A nanobody against a Flavobacterium GLPGLI family protein

An isoleucine on a loop of our target, a GLPGLI family protein from Flavobacterium, stood where the starting nanobody's CDR1, CDR3 and framework came together. All the structures and binding outcomes described here were computed, not measured.

The target sequence was: MKIKCFLFLLMLASINQSYSQTLKSILTETPLKGIGDETELSKKAAKPMTFSYVYSANKSIQNLISIEKSSIDTIYIEKYGNKYETTSTVNRSSSITYFKNFDLKKYKVLFTRNEKDTNVKEILPSFNWKLIDESKTINGYTCKKATTRNTAFNSNQSIVAWYTEDIFINDGPMHYNGLPGFIIQIEIDDNSILTFDKLVFNKENTAIEEPNNSAPELSFSDYLRQGTK

The starting nanobody was: EVQLVESGGGLVQPGGSLTLSCAASGFIFIVEMSAWYRQAPGKKRELVAGIDDDGDLYYDDSVKGRFTISRDNAKNSVYLQMNSLRAEDTAVYYCAQLELDVFKGRRLVWGQGTLVTVSS

Modelled complex:
Amino acid sequence: MKIKCFLFLLMLASINQSYSQTLKSILTETPLKGIGDETELSKKAAKPMTFSYVYSANKSIQNLISIEKSSIDTIYIEKYGNKYETTSTVNRSSSITYFKNFDLKKYKVLFTRNEKDTNVKEILPSFNWKLIDESKTINGYTCKKATTRNTAFNSNQSIVAWYTEDIFINDGPMHYNGLPGFIIQIEIDDNSILTFDKLVFNKENTAIEEPNNSAPELSFSDYLRQGTK
Amino acid sequence: EVQLVESGGGLVQPGGSLTLSCAASGFIFIVEMSAWYRQAPGKKRELVAGIDDDGDLYYDDSVKGRFTISRDNAKNSVYLQMNSLRAEDTAVYYCAQLELDVFKGRRLVWGQGTLVTVSS
Repeated sequence: MKIKCFLFLLMLASINQSYSQTLKSILTETPLKGIGDETELSKKAAKPMTFSYVYSANKSIQNLISIEKSSIDTIYIEKYGNKYETTSTVNRSSSITYFKNFDLKKYKVLFTRNEKDTNVKEILPSFNWKLIDESKTINGYTCKKATTRNTAFNSNQSIVAWYTEDIFINDGPMHYNGLPGFIIQIEIDDNSILTFDKLVFNKENTAIEEPNNSAPELSFSDYLRQGTK
Repeated sequence: EVQLVESGGGLVQPGGSLTLSCAASGFIFIVEMSAWYRQAPGKKRELVAGIDDDGDLYYDDSVKGRFTISRDNAKNSVYLQMNSLRAEDTAVYYCAQLELDVFKGRRLVWGQGTLVTVSS
């Protein structure tokens, strides 16, 4: 009698742990160093970028928030030996989408620049993560350190990841994935850092459809061939 | 993989002119800024001129009125026109670009440098 009730409670706990969940978040990409760091021009060009993020049902999608928030209200520019005060709004008419389907091991990058669409599909990259016994708190999450070398997309980059085991989603920014938890932060070489914040969890699944645009799907190698004409 | 290749350096007399070129190879999503730096022997590398995606310009005070930076987006190239050259302009000149690559992330890319010698 008591053993049957205990097994029933364990079965309910297992069912609850297998429920799909939806995570929504904001991802910010921040440059670590800019060109000519001491000029107002260099500071303007090195502004952070923000992406929306949704994970549900073994898929994730990450979209550049294409909003007119990258503004520089007042800058001073020297021309012809004179100092001029000007106000500039940087409005980037670009879109960037990263899509992962973990069931299919599919990765897609869609982007639009100057009204030209590009669509790249690849097998989701895998990584040889080195787990490091180091911890810190990021945005209220206890994170552990891992490192790898990113060789995807003809790259050669040193990666530092901070992942939390408190979130049972083995995802991360861009193509990064495969740590035992959620990658809250990635540092790419000395160049940039990507950090998740404002994490919101829902019990209900959110449908994530594979994104498309007007461009044909290319492999990364075919995409590179288009750039060499 | 974007690579930056400088050319146009050489030996020139004081008062002479040179045009430096910086060609980017490979595919780039966005070039947010391009710049020329120089480094004289025993000196720190210093910013000489810059141009951003909007066409806004920077020049070091020591080169204003003598040097002009420009871009040709169709050729993925950046130029530095150097006029009225002085002995103090002798340096290795480096091209640099702050680039957004949708596959690799934002990064700062440097060329290998081209030597400019101003001597009589």

With each chain numbered sequentially, rather than by an antibody scheme, that isoleucine was I35. The target also offered a helix around L41 and A45, hydrophobic strand residues M49, I96, V109 and F111, and the rings of F153, F220 and Y223. Each design changed the binder's template, meaning the best version up to that point.

We began with M33F+D53N. In CDR1, M33 lay against target I35, L41, S42 and A45, while D53 in CDR2 had no steady partner. The prediction was essentially unchanged. F33 kept only target L41 and A45, and N53 formed a hydrogen bond to target R92, an exchange with no apparent net benefit. The start remained the template.

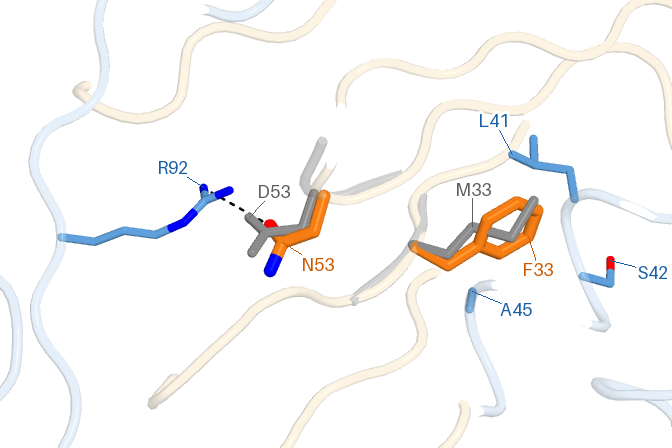
M33F+D53N, with the old binder laid onto the new pose, old side chains in gray, new ones in orange, and target L41, S42, A45 and R92 in blue. These views use one predicted model apiece and draw its polar contacts as dashes; the text counts only contacts that most of the models share.

M33W+A96W replaced the same methionine and a CDR3 alanine that grazed target I35. This design ranked about level with the template. Both tryptophans met the target helix at L41, but the binder shifted, and its D52 and D54 lost their salt bridges to target K44. New packing may have offset lost charge pairing. Neither change was kept.

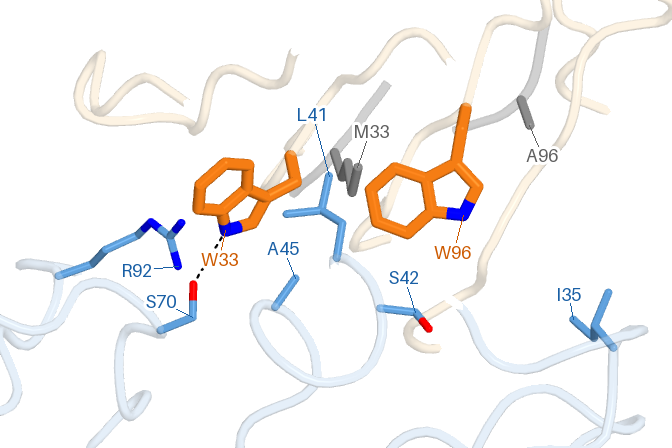
M33W+A96W near target I35, L41, S42 and A45.

D53N+F103T combined the CDR2 asparagine with a change in CDR3, where F103 nestled among target V109, F111, V120, F153, F220 and Y223. The result was a large predicted gain, and a new template. T103 retained only target F153 and F220, and N53 made little contact. But the binder moved, bringing its I30 onto target F111 and its framework E46 and L47 to target T39 and D37. The smaller threonine may have allowed a better overall fit, although it was not tested alone.

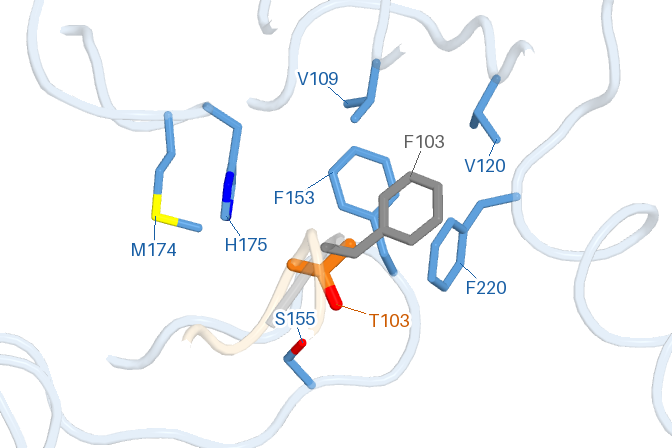
F103T among target V109, V120, F153 and F220.

N53S altered a residue that now just brushed target K69 and N91. Predicted binding held steady, and the template kept N53. The serine found no lasting partner, suggesting that this position contributed little.

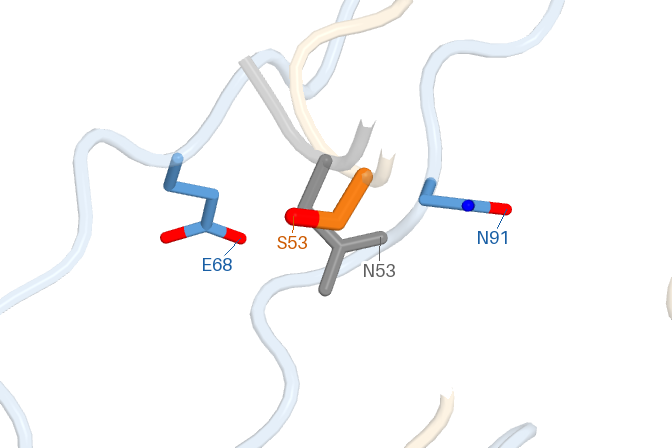
N53S beside target E68 and N91.

Next came T103F+R106F, both in CDR3. T103 touched target F153 and F220. R106 lay along target E29, P31 and M49, with a salt bridge to E29 and a hydrogen bond to the target's K47 backbone. The pair was predicted to bind worse and was dropped. F103 regained its broad contacts, but F106 could supply neither polar side-chain bond, and the framework left target T39 and D37. Either change could have been responsible.

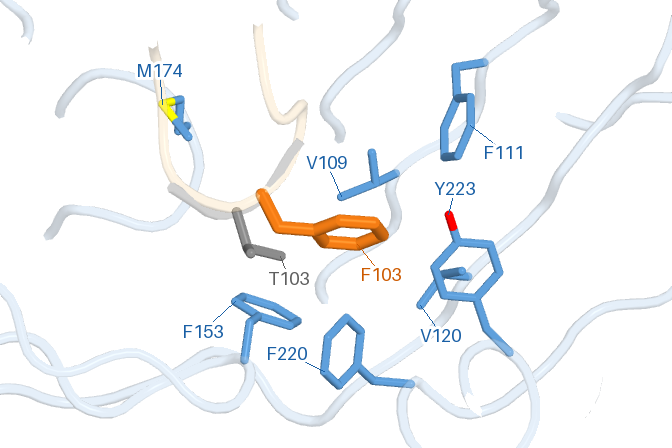
T103F among target V109, F111, F153, F220 and Y223.

N53S+R106I changed the lightly engaged asparagine and that same salt-bridging arginine. It came out far behind in the prediction. In a shifted pose, I106 still touched target E29, P31 and M49 and made backbone hydrogen bonds, while S53 skimmed target R92. Since N53S alone had been neutral, the likely cost was losing arginine's charge and hydrogen-bonding tip.

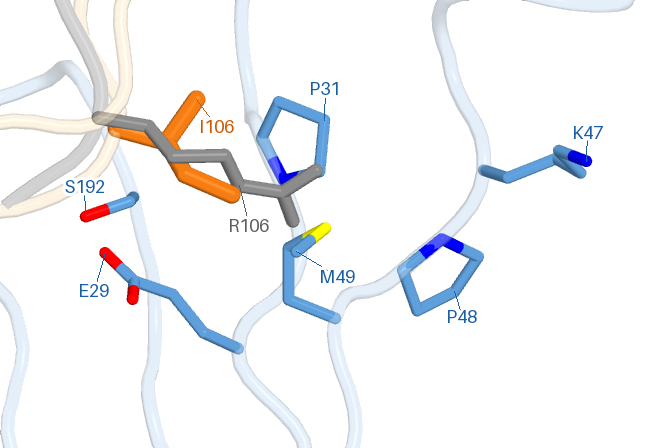
R106I beside target E29, P31, K47 and M49.

With D52N+N53S we returned to CDR2, where the template's D52 formed a salt bridge with target K47 and N53 sat at the fringe. The predicted loss was large. N52 rested on target L41 instead, S53 hardly engaged, and the binder shifted. Asparagine has nearly the shape of aspartate, so the missing negative charge was the probable cause.

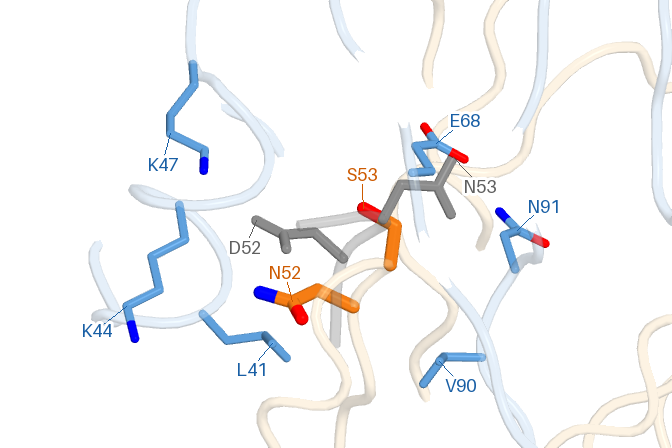
D52N+N53S near target L41, K44, K47 and N91.

V102P replaced a CDR3 valine that touched target I96, V109 and F111 and made a backbone hydrogen bond to target Y98. This design was predicted to bind better and became the template. P102 kept only target V109 and F111, so the contacts did not explain the gain. Proline restricts the backbone and may have steadied a suitable loop shape.

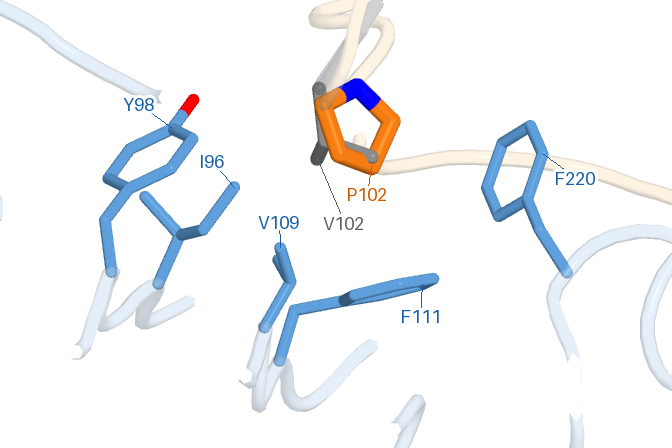
V102P with target I96, Y98, V109 and F111.

L100Y+R106W put aromatic rings into CDR3, where L100 lay on target M49 and I96 and R106 paired with target E29. Together they were expected to hurt badly. Y100 hydrogen-bonded to target E29 and Y98, and W106 covered target P31 and M49, but the salt bridge vanished and the framework again left target T39 and D37. Lost charge, added bulk or both may have outweighed the new bonds.

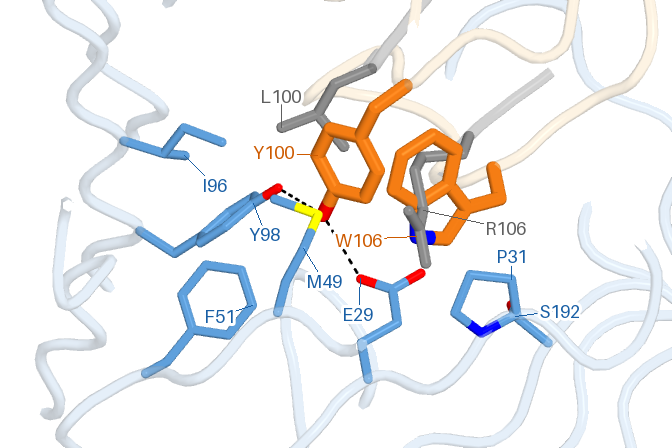
L100Y+R106W among target E29, P31, M49, I96 and Y98.

I30R+L100F changed that leucine along with I30 in CDR1, which sat against target S94, I96 and F111. It ranked far lower than the template. F100 still reached target M49 and I96, but R30 turned to target M49 and E68 as the pose moved. A charged side chain probably suited the isoleucine's hydrophobic site poorly, though the larger ring may have shared the blame.

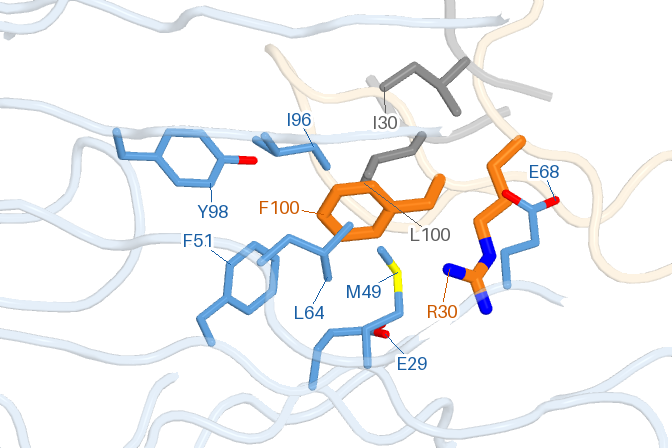
I30R+L100F near target M49, E68 and I96.

D54I+P102N replaced a CDR2 aspartate salt-bridged to target K47 and R92, and the proline resting on target V109 and F111. Predicted binding fell sharply. I54 made only glancing contacts, and N102 held target V109 but not F111. The lost charge and the lost proline were both plausible causes, and this design could not separate them.

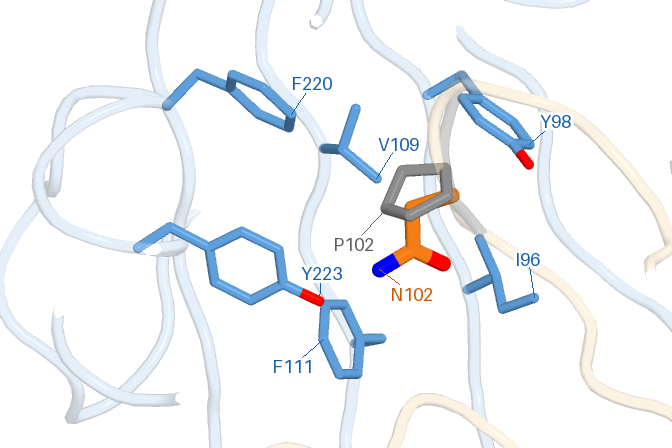
P102N with target I96, Y98, V109 and F111.

M33F was then tried alone, in a template whose M33 touched only target A45. It made no real difference to the prediction and was not kept. Both F33 and the binder's Y37 gained contact with target I35, but extra packing there apparently added little.

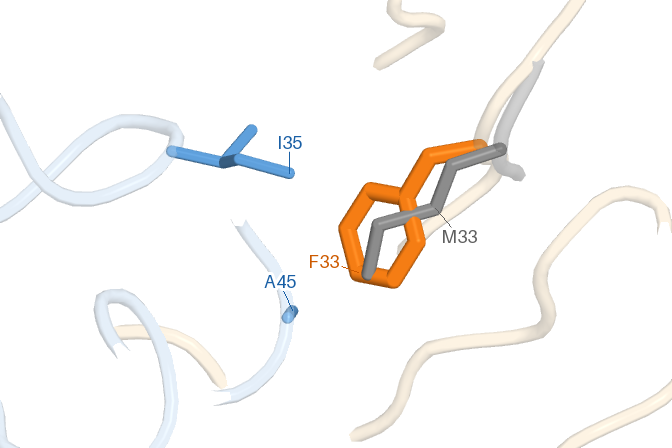
M33F beside target I35 and A45.

F29I+E32L changed two CDR1 residues. F29 lay against target F111, F220 and Y223, with a backbone hydrogen bond to target R113, while E32 scarcely reached target M49 and L64. The pair came out ahead in the prediction and was carried forward. I29 made only faint contacts, but L32 settled on target M49, and the binder's I28 and V31 met target K116 and R113. Leucine plausibly suited a methionine neighbor better than glutamate had, though the smaller I29 might also have helped the loop settle.

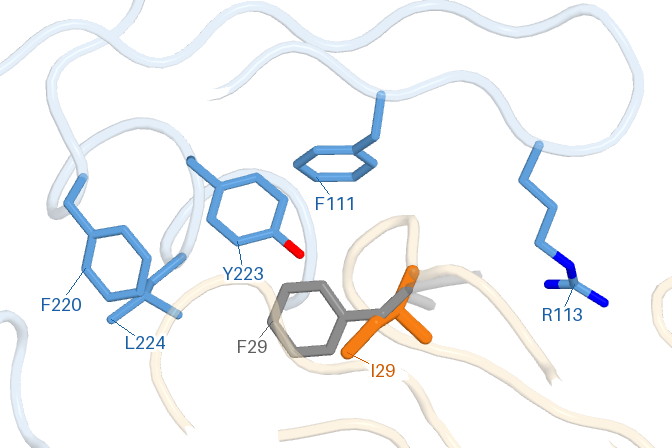
F29I near target F111, R113, F220 and Y223.

In I28T+T103F, the outgoing CDR1 isoleucine had touched target K116 and made a backbone hydrogen bond to target Y223, and T103 had met target F153 and F220. The design ranked about even, so the template stood. T28 hydrogen-bonded to target R113 and N114, and F103 again spread across the aromatic patch. Phenylalanine at 103 was therefore not always costly; its effect may have depended on the surrounding changes.

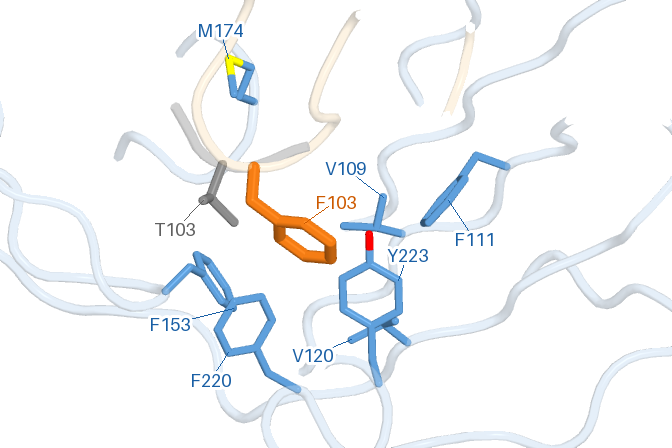
T103F with target V109, F111, V120, F153, F220 and Y223.

D54Y+L108H replaced the aspartate paired with target K47 and a CDR3 leucine lying on target I35. This design was predicted to bind far worse. Y54 leaned on target K47 and I67 without a salt bridge, while H108 kept target I35 and hydrogen-bonded to the target's G36 backbone. Losing the charge may have mattered, as may placing a polar ring against isoleucine.

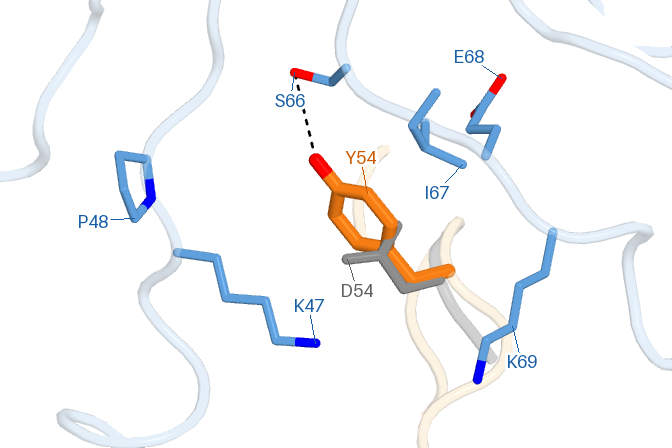
D54Y beside target K47, I67 and K69.

The best design overall carried F29I+E32L+D53N+V102P+F103T. It ranked far higher than the start, and its interface was modelled with confidence.

Its sequence was: EVQLVESGGGLVQPGGSLTLSCAASGFIIIVLMSAWYRQAPGKKRELVAGIDNDGDLYYDDSVKGRFTISRDNAKNSVYLQMNSLRAEDTAVYYCAQLELDPTKGRRLVWGQGTLVTVSS

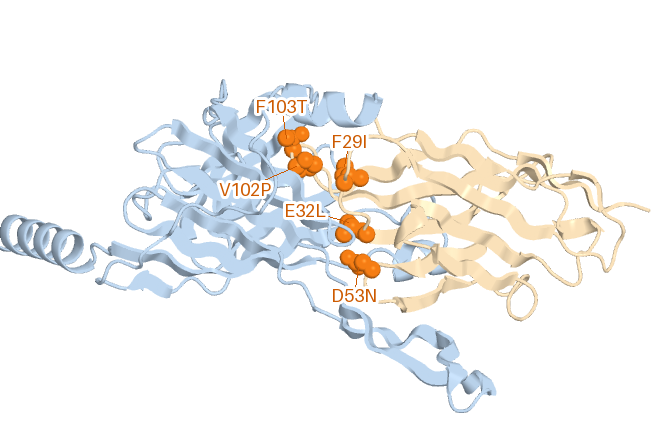
The final complex, with the target in pale blue, the binder in pale orange and side chains that differ from the start as orange spheres.

What did this target want from a binder? The predictions favored complementary charges: arginine at binder position 106 facing target E29, and aspartates at 52, 54 and 56 around target K47. The evidence was clearest for 106 and 52, since 54 changed only alongside other interface residues and 56 was never varied. They also favored designs with aliphatic side chains on the hydrophobic surfaces: I30 on target I96 and F111, L32 and L100 on target M49, and L108 on target I35, though none was tested alone. In CDR3 they preferred proline at 102, with threonine at 103 a less certain preference.

The binder's position 33 tolerated aromatic rings and position 53 small polar residues, without predicted benefit. The changes to avoid were those that traded a salt bridge at target E29 or K47 for packing, or that drew the framework away from target D37 and T39.